# Fitting a Small Helical Binder to a Mixed Greasy and Charged Surface

This site asks a binder to solve two chemical problems at once. One target helix offers a phenylalanine and leucines, which reward nonpolar contact, but acidic residues sit right beside them. Around that helix run loops with exposed backbone and an aspartate, where polar or charged groups may find partners. A good binder must bury grease without stranding charge.

The target is a response regulator transcription factor from Desulfolutivibrio, possibly one domain of it. Such proteins typically carry out the response in bacterial two-component signalling. The binder is an 82-residue minibinder. Structures and the direction of every binding change here were computed, and no measurement has confirmed them.

Target sequence: MLIVDSDPLALAYHTHILSRHFCVATAQNAAEALNRLRQNGPFSVVVSDLFLPSPDGRSFLSKVRRLCPDIVHIVLADNPTPETIMNVINNNTIFGFFCKSAPPTKVIRKIRAALELHRQQTSLPLPYTRDVLSQEERSFLNELACSRPC

Starting binder: SYAARFERMLSISAKYEKKKDYPVMAYIKSVILRVADFDRRMEIGSISPSLRKKISDSLKKNADKVPLSEYNKRKAQEFINQ

In the starting model, binder helices 1 and 2 do most of the work. M9 and I12 pack on the target's F140, while K15 forms a salt bridge with its E137. On helix 2, V31 meets the target's L141, L144 and A145, and F38 and M42 reach its L37 and R38. Binder Y71, on helix 4, hydrogen-bonds to the target's D70.

## The acidic helix and the L37–R38 edge

The first step pairs I to E at position 12 with D to E at position 21. I12, on helix 1, packs on the target's E137 and F140; D21, in a loop, only grazes V132. Following these edits, the complex with the target is predicted to be far less stable, so the starting design remains the current lead. Neither new side chain is placed reliably. A plausible reason is that E12 brings negative charge to a nonpolar spot beside the acidic E137, though the pairing leaves the two edits unseparated.

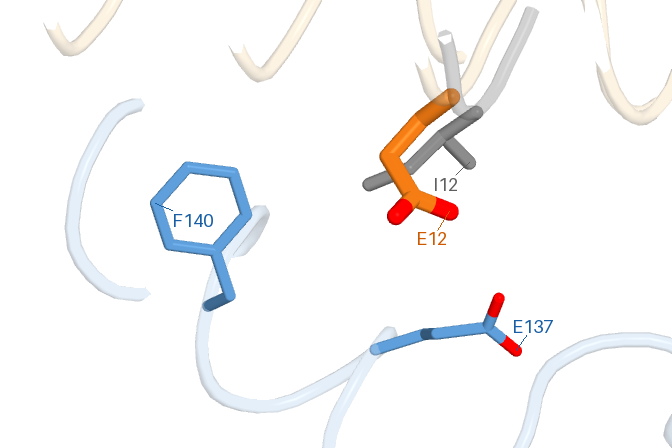
Close-up of I to E at position 12, with the old side chain gray, the new one orange, and the target's E137 and F140 blue. Each close-up shows one of several predicted models, with close polar atoms joined by dashes; the text goes by what most predictions agree on, which may be fewer bonds.

The next step is M to I at position 42, near the end of helix 2, where M42 packs on the target's L37 and R38. This variant shows essentially unchanged predicted binding, and the lead stays. I42 packs on R38 and C68 instead, probably because one nonpolar side chain can stand in for another here.

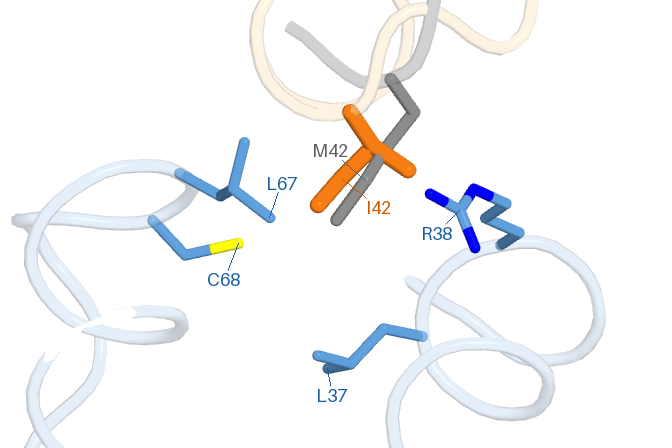
Close-up of M to I at position 42, with the target's L37, R38, L67 and C68.

At the start of helix 1, Y2 lightly touches the target's R38, Q39 and G41. The edit is Y to T at position 2. The binder carrying it should bind about as avidly as the current lead, which is kept. T2 makes no steady contact with the target, but the original contact was slight, so there was probably little to lose.

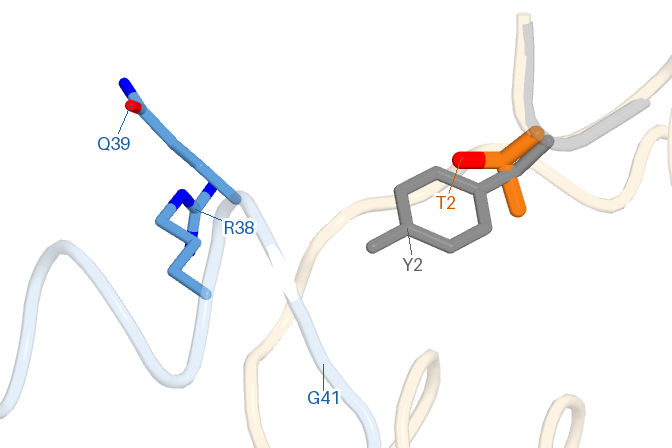
Close-up of Y to T at position 2, with the target's R38, Q39 and G41.

I44 lies in the loop after helix 2 and has only a glancing contact with the target's R38. The edit is I to D at position 44. When it is modelled, the complex is essentially unaffected, and the lead does not change. D44 finds no steady partner, even with the positively charged R38 nearby. Elsewhere, binder R8 loses its salt bridge with the target's E136, while R34 gains a hydrogen bond to the target's S44; these shifts may offset each other.

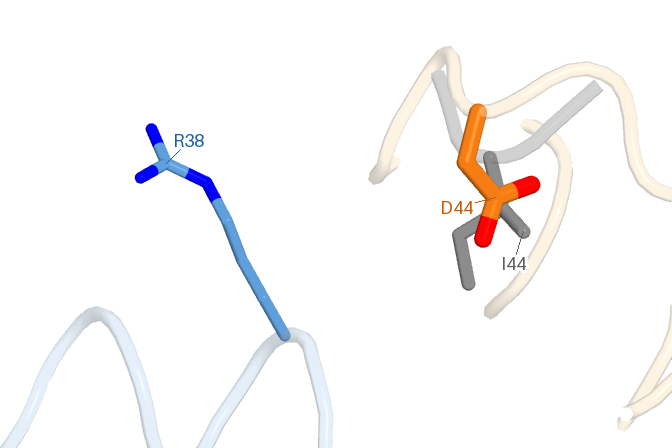
Close-up of I to D at position 44, with the target's R38.

## The leucine face and its acidic neighbor

In the middle of helix 2, V31 packs on the target's L141, L144 and A145. The edit is V to I at position 31. Relative to the current lead, it is predicted to make the interaction stronger, and the edited design becomes the lead. I31 keeps the same three neighbors, so the likely benefit is the extra nonpolar surface of a larger side chain.

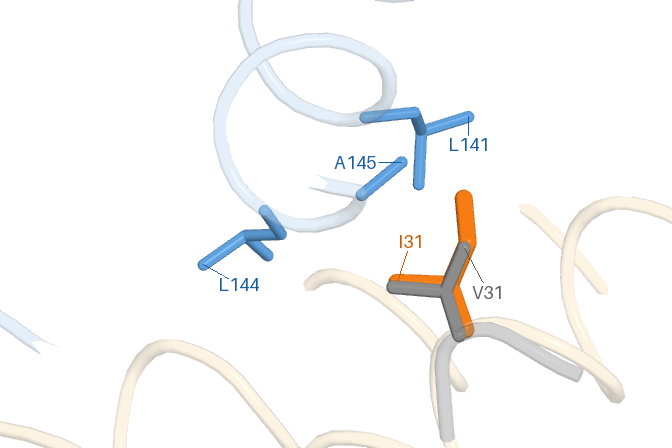
Close-up of V to I at position 31, with the target's L141, L144 and A145.

From this lead, one step combines K to Y at position 15 with I to D at position 44. K15, on helix 1, forms a salt bridge with the target's E137; I44 still barely meets R38. For this pair, predicted binding is far lower, and the lead stays. Neither new residue is placed reliably. Because D44 alone made little difference in the earlier background, suspicion falls on position 15, where tyrosine cannot replace lysine's positive charge.

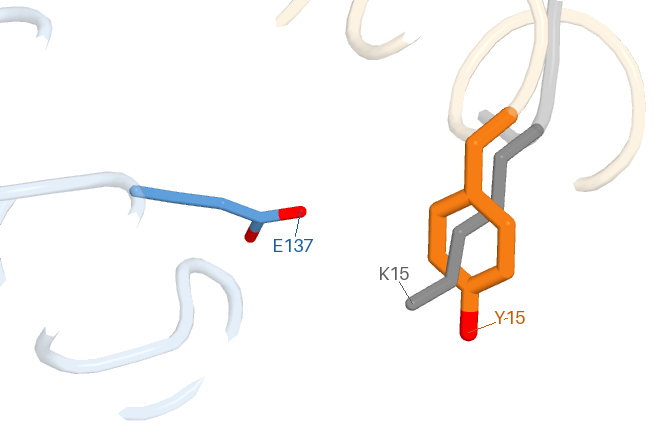
Close-up of K to Y at position 15, with the target's E137.

## The glycine–proline loop

Further along helix 2, F38 packs on the target's L37, R38, G41 and P42. The edit is F to Y at position 38. Following it, the complex is predicted to be more stable, and Y38 is carried forward. Its side chain hydrogen-bonds to the backbone of L37 while its ring still packs on L37, G41 and P42, now with C68 as well. The added hydroxyl probably supplies a polar contact without giving up the aromatic one.

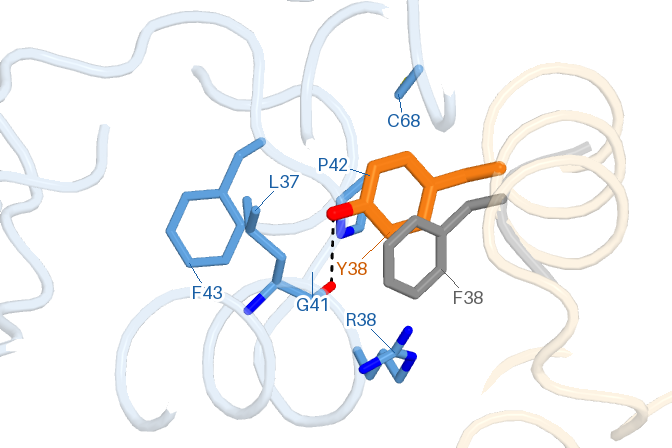
Close-up of F to Y at position 38, with the target's L37, R38, G41, P42, F43 and C68.

The next step joins Y to L at position 2 with R to Y at position 8, both on helix 1. In the current lead, Y2 packs on the target's G41 and hydrogen-bonds to the backbone of R38 and G41, while R8 packs on F140. The double variant shows strongly reduced predicted binding and is set aside. L2 loses its steady contacts, yet Y8 still packs on F140. Since T at position 2 was tolerated earlier, the contacts do not fully explain so large a drop.

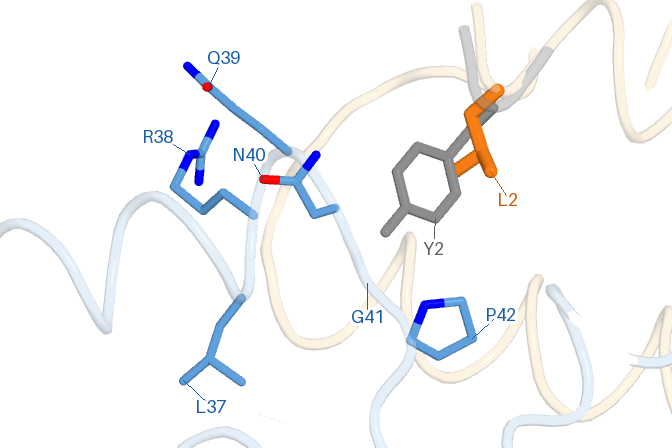
Close-up of Y to L at position 2, with the target's L37, R38, Q39, N40, G41 and P42.

Another pair sets Y to F at position 2 beside R to K at position 34. Y2 has the contacts just described; R34, on helix 2, packs on the target's P42 and L124 and hydrogen-bonds to S44, H118 and the backbone of L144. This binder should bind about as avidly as the current lead, which is retained. F2 keeps only the packing on G41, and K34 packs on H118, L124 and A145. The remaining nonpolar contact may compensate for the lost hydrogen bonds.

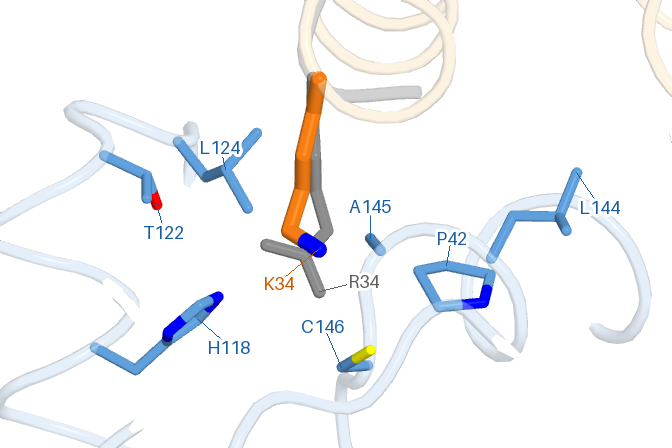
Close-up of R to K at position 34, with the target's P42, H118, T122, L124, L144, A145 and C146.

## From the central groove back to R38

Now R to N at position 34 is combined with M to L at position 42. R34 has the same broad set of contacts, and M42 packs on the target's L37, R38 and L67. When the pair is modelled, the complex is stabilized, and both edits enter the lead. N34 keeps only packing on L124. L42 packs on L37, L67 and C68, and its backbone hydrogen-bonds to R38. Leucine suits this nonpolar pocket, but the gain belongs to the pair, as neither edit was tested alone.

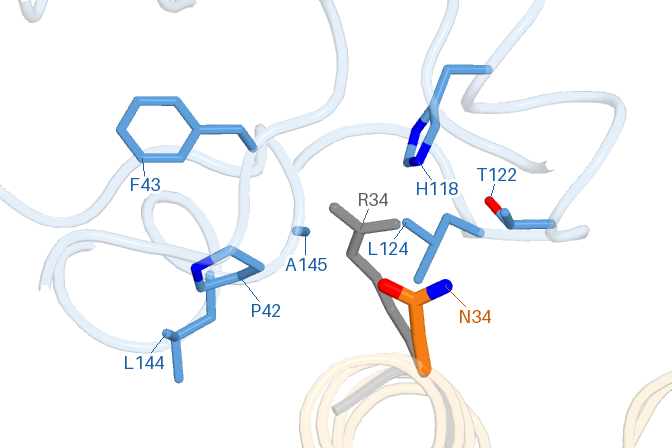
Close-up of R to N at position 34, with the target's P42, F43, H118, T122, L124, L144 and A145.

Next in sequence, E43 sits in the loop and barely meets the target's R38. The edit is E to K at position 43. Relative to the current lead, it is predicted to make the interaction neither clearly stronger nor weaker, and it is not kept. K43 forms a hydrogen bond to R38 through its own backbone, so its new side chain probably matters little.

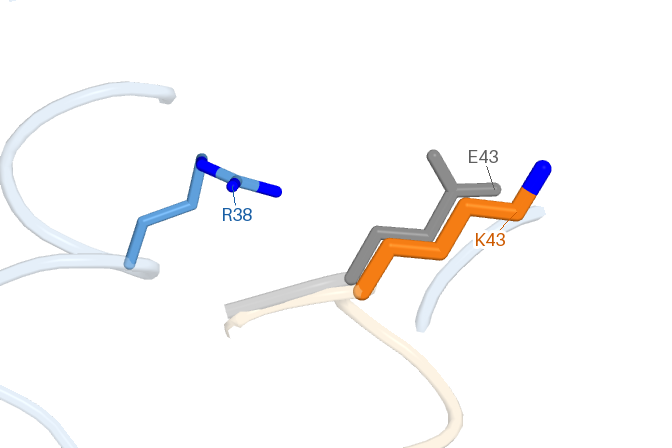
Close-up of E to K at position 43, with the target's R38.

Back on helix 1, a step pairs Y to R at position 2 with R to L at position 5. Y2 touches R38 and G41 as before; R5 hydrogen-bonds to the backbone of the target's G41 and packs on F140 and L144. For this pair, predicted binding holds roughly steady, and the lead stands. R2 now hydrogen-bonds to the backbone of G41, while L5 packs on F140. That replacement hydrogen bond may cover for the one lost at position 5.

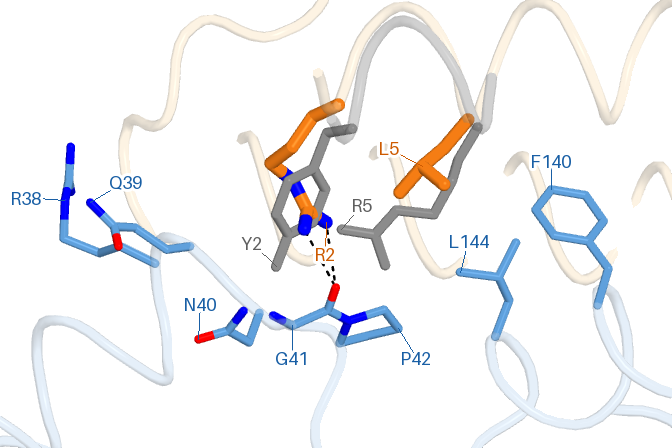
Close-up of Y to R at position 2 and R to L at position 5, with the target's R38, Q39, N40, G41, P42, F140 and L144.

The same Y to R edit at position 2 is then tried alone, replacing the same contacts with R38 and G41. Following it, the complex is predicted to be about equally stable, and the lead is unchanged. R2 hydrogen-bonds to the backbone of Q39. Exposed loop backbone probably accommodates more than one polar side chain.

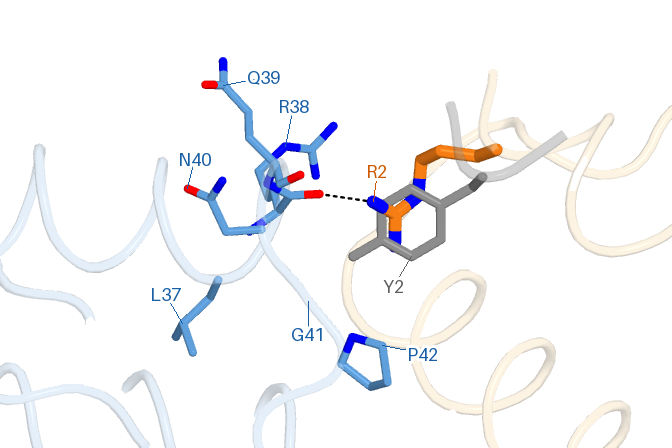
Close-up of Y to R at position 2, with the target's L37, R38, Q39, N40, G41 and P42.

## The aspartate loop and the helix ends

This step brings back E to K at position 43 and adds Y to R at position 71. E43 barely meets R38; Y71, on helix 4, packs on the target's T122 and S123. The double variant shows improved predicted binding and becomes the current lead. R71 forms a salt bridge with D70, hydrogen-bonds to the backbone of Q121 and T122, and keeps its packing. K43 has no steady contact. As K43 alone changed little, the gain points to R71, whose positive charge suits D70, though cooperation between the two is possible.

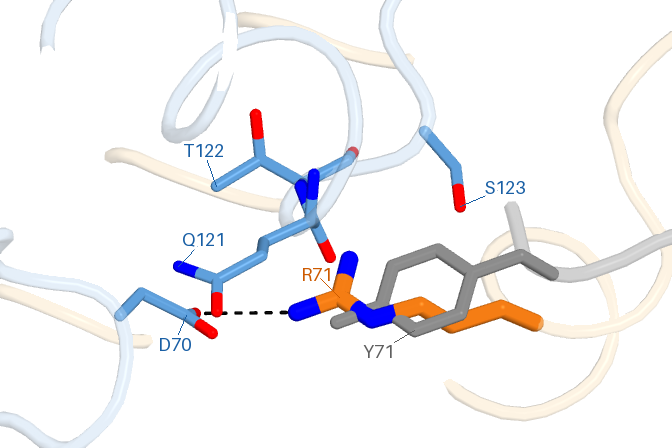
Close-up of Y to R at position 71, with the target's D70, Q121, T122 and S123.

Here I to Y at position 12 is joined by R to L at position 41. I12 packs on the target's E137 and F140, and R41, on helix 2, packs on L67 and P69. The resulting binder should bind less avidly than the current lead, which is kept. Y12 adds L141 to its contacts, but L41 barely reaches L67 and P69, and R71 loses its salt bridge with D70. Those losses may outweigh the gain, but the pair does not show which edit is responsible.

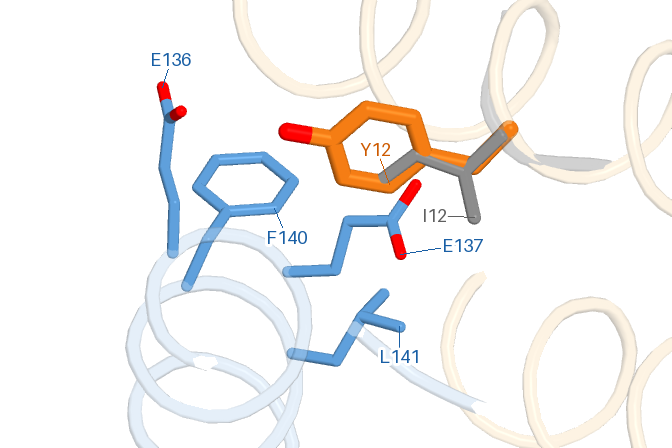
Close-up of I to Y at position 12, with the target's E136, E137, F140 and L141.

On helix 1, R8 forms a salt bridge with the target's E136 and packs on F140. The edit is R to E at position 8. When it is modelled, the complex is essentially unaffected, and the lead remains. E8 still packs on F140 but gives up the salt bridge. Placing like charges together would be expected to cost something, and the contacts do not clearly show why it does not.

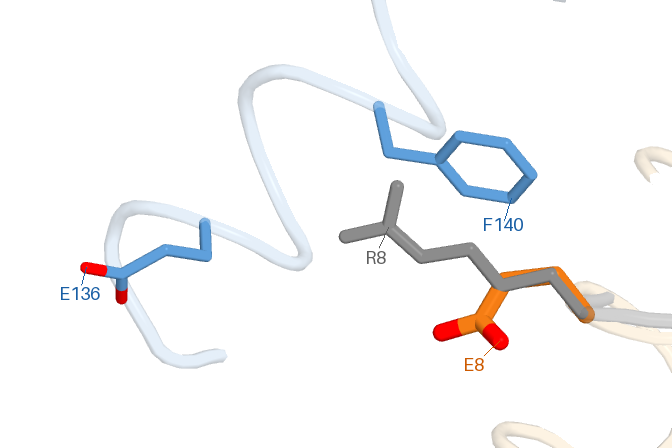
Close-up of R to E at position 8, with the target's E136 and F140.

At position 38, the edit is Y to F. In the current lead, Y38 hydrogen-bonds to the backbone of the target's L37 and F43 and packs on L37, G41 and P42. Relative to that lead, the edit is predicted to make the interaction weaker, and Y38 stays. F38 retains all the packing but neither hydrogen bond, so the hydroxyl is the likely difference.

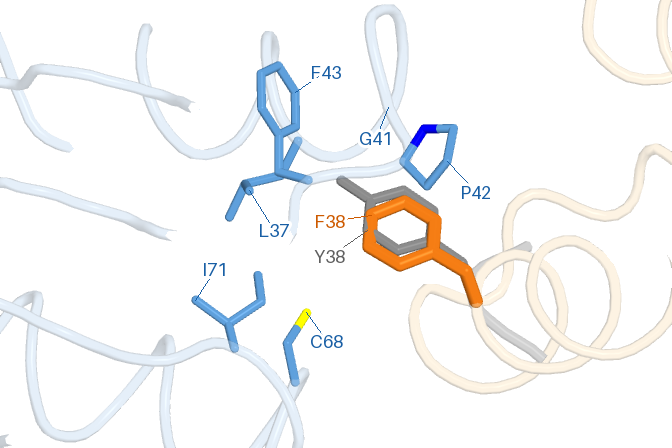
Close-up of Y to F at position 38, with the target's L37, G41, P42, F43, C68 and I71.

## The finished interface

The best design is the lead that gained K43 and R71. It differs from the start by V to I at 31, R to N at 34, F to Y at 38, M to L at 42, E to K at 43 and Y to R at 71, and it is predicted to bind far better than the start.

Final binder: SYAARFERMLSISAKYEKKKDYPVMAYIKSIILNVADYDRRLKIGSISPSLRKKISDSLKKNADKVPLSERNKRKAQEFINQ

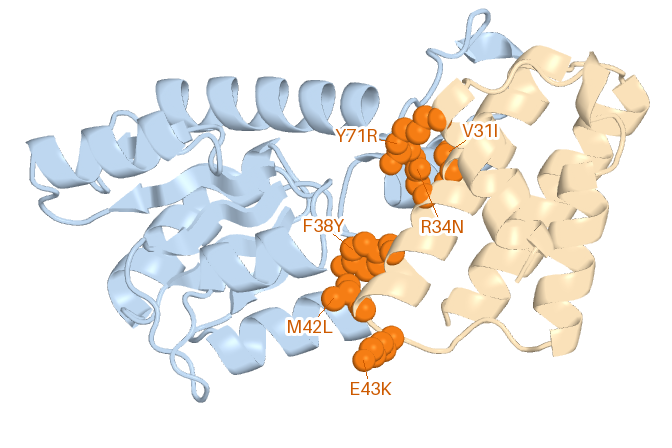
The whole final complex, with the target pale blue, the binder pale orange, and the side chains that differ from the start shown as orange spheres.

## What this target wants from a binder

The predictions favor a nonpolar core on helix 2. Position 31 does better with isoleucine than with valine against L141, L144 and A145. Position 42 needs a nonpolar side chain: isoleucine matches methionine, and leucine belongs to an improved pair.

Position 38 gives the clearest lesson, because it was tested in both directions. It wants an aromatic ring with a hydroxyl, to pack on the glycine–proline loop and hydrogen-bond to its backbone.

Charge helps where it finds a partner. Arginine at 71 is favored beside D70, and lysine at 15 is best kept opposite E137, though the edit that removed it came with another. Charge matching is not a universal rule, since position 8 accepts glutamate near E136.

Position 12 is best left as isoleucine. Glutamate and tyrosine both appeared in weakened designs, but always with a second edit, so the warning is provisional. The same doubt applies to leucine at 41.

Position 2 is forgiving: threonine and arginine alone change little, and only the pairing of leucine there with tyrosine at 8 does serious harm. Positions 43 and 44 also tolerate change, so effort is better spent on 31, 38 and 71.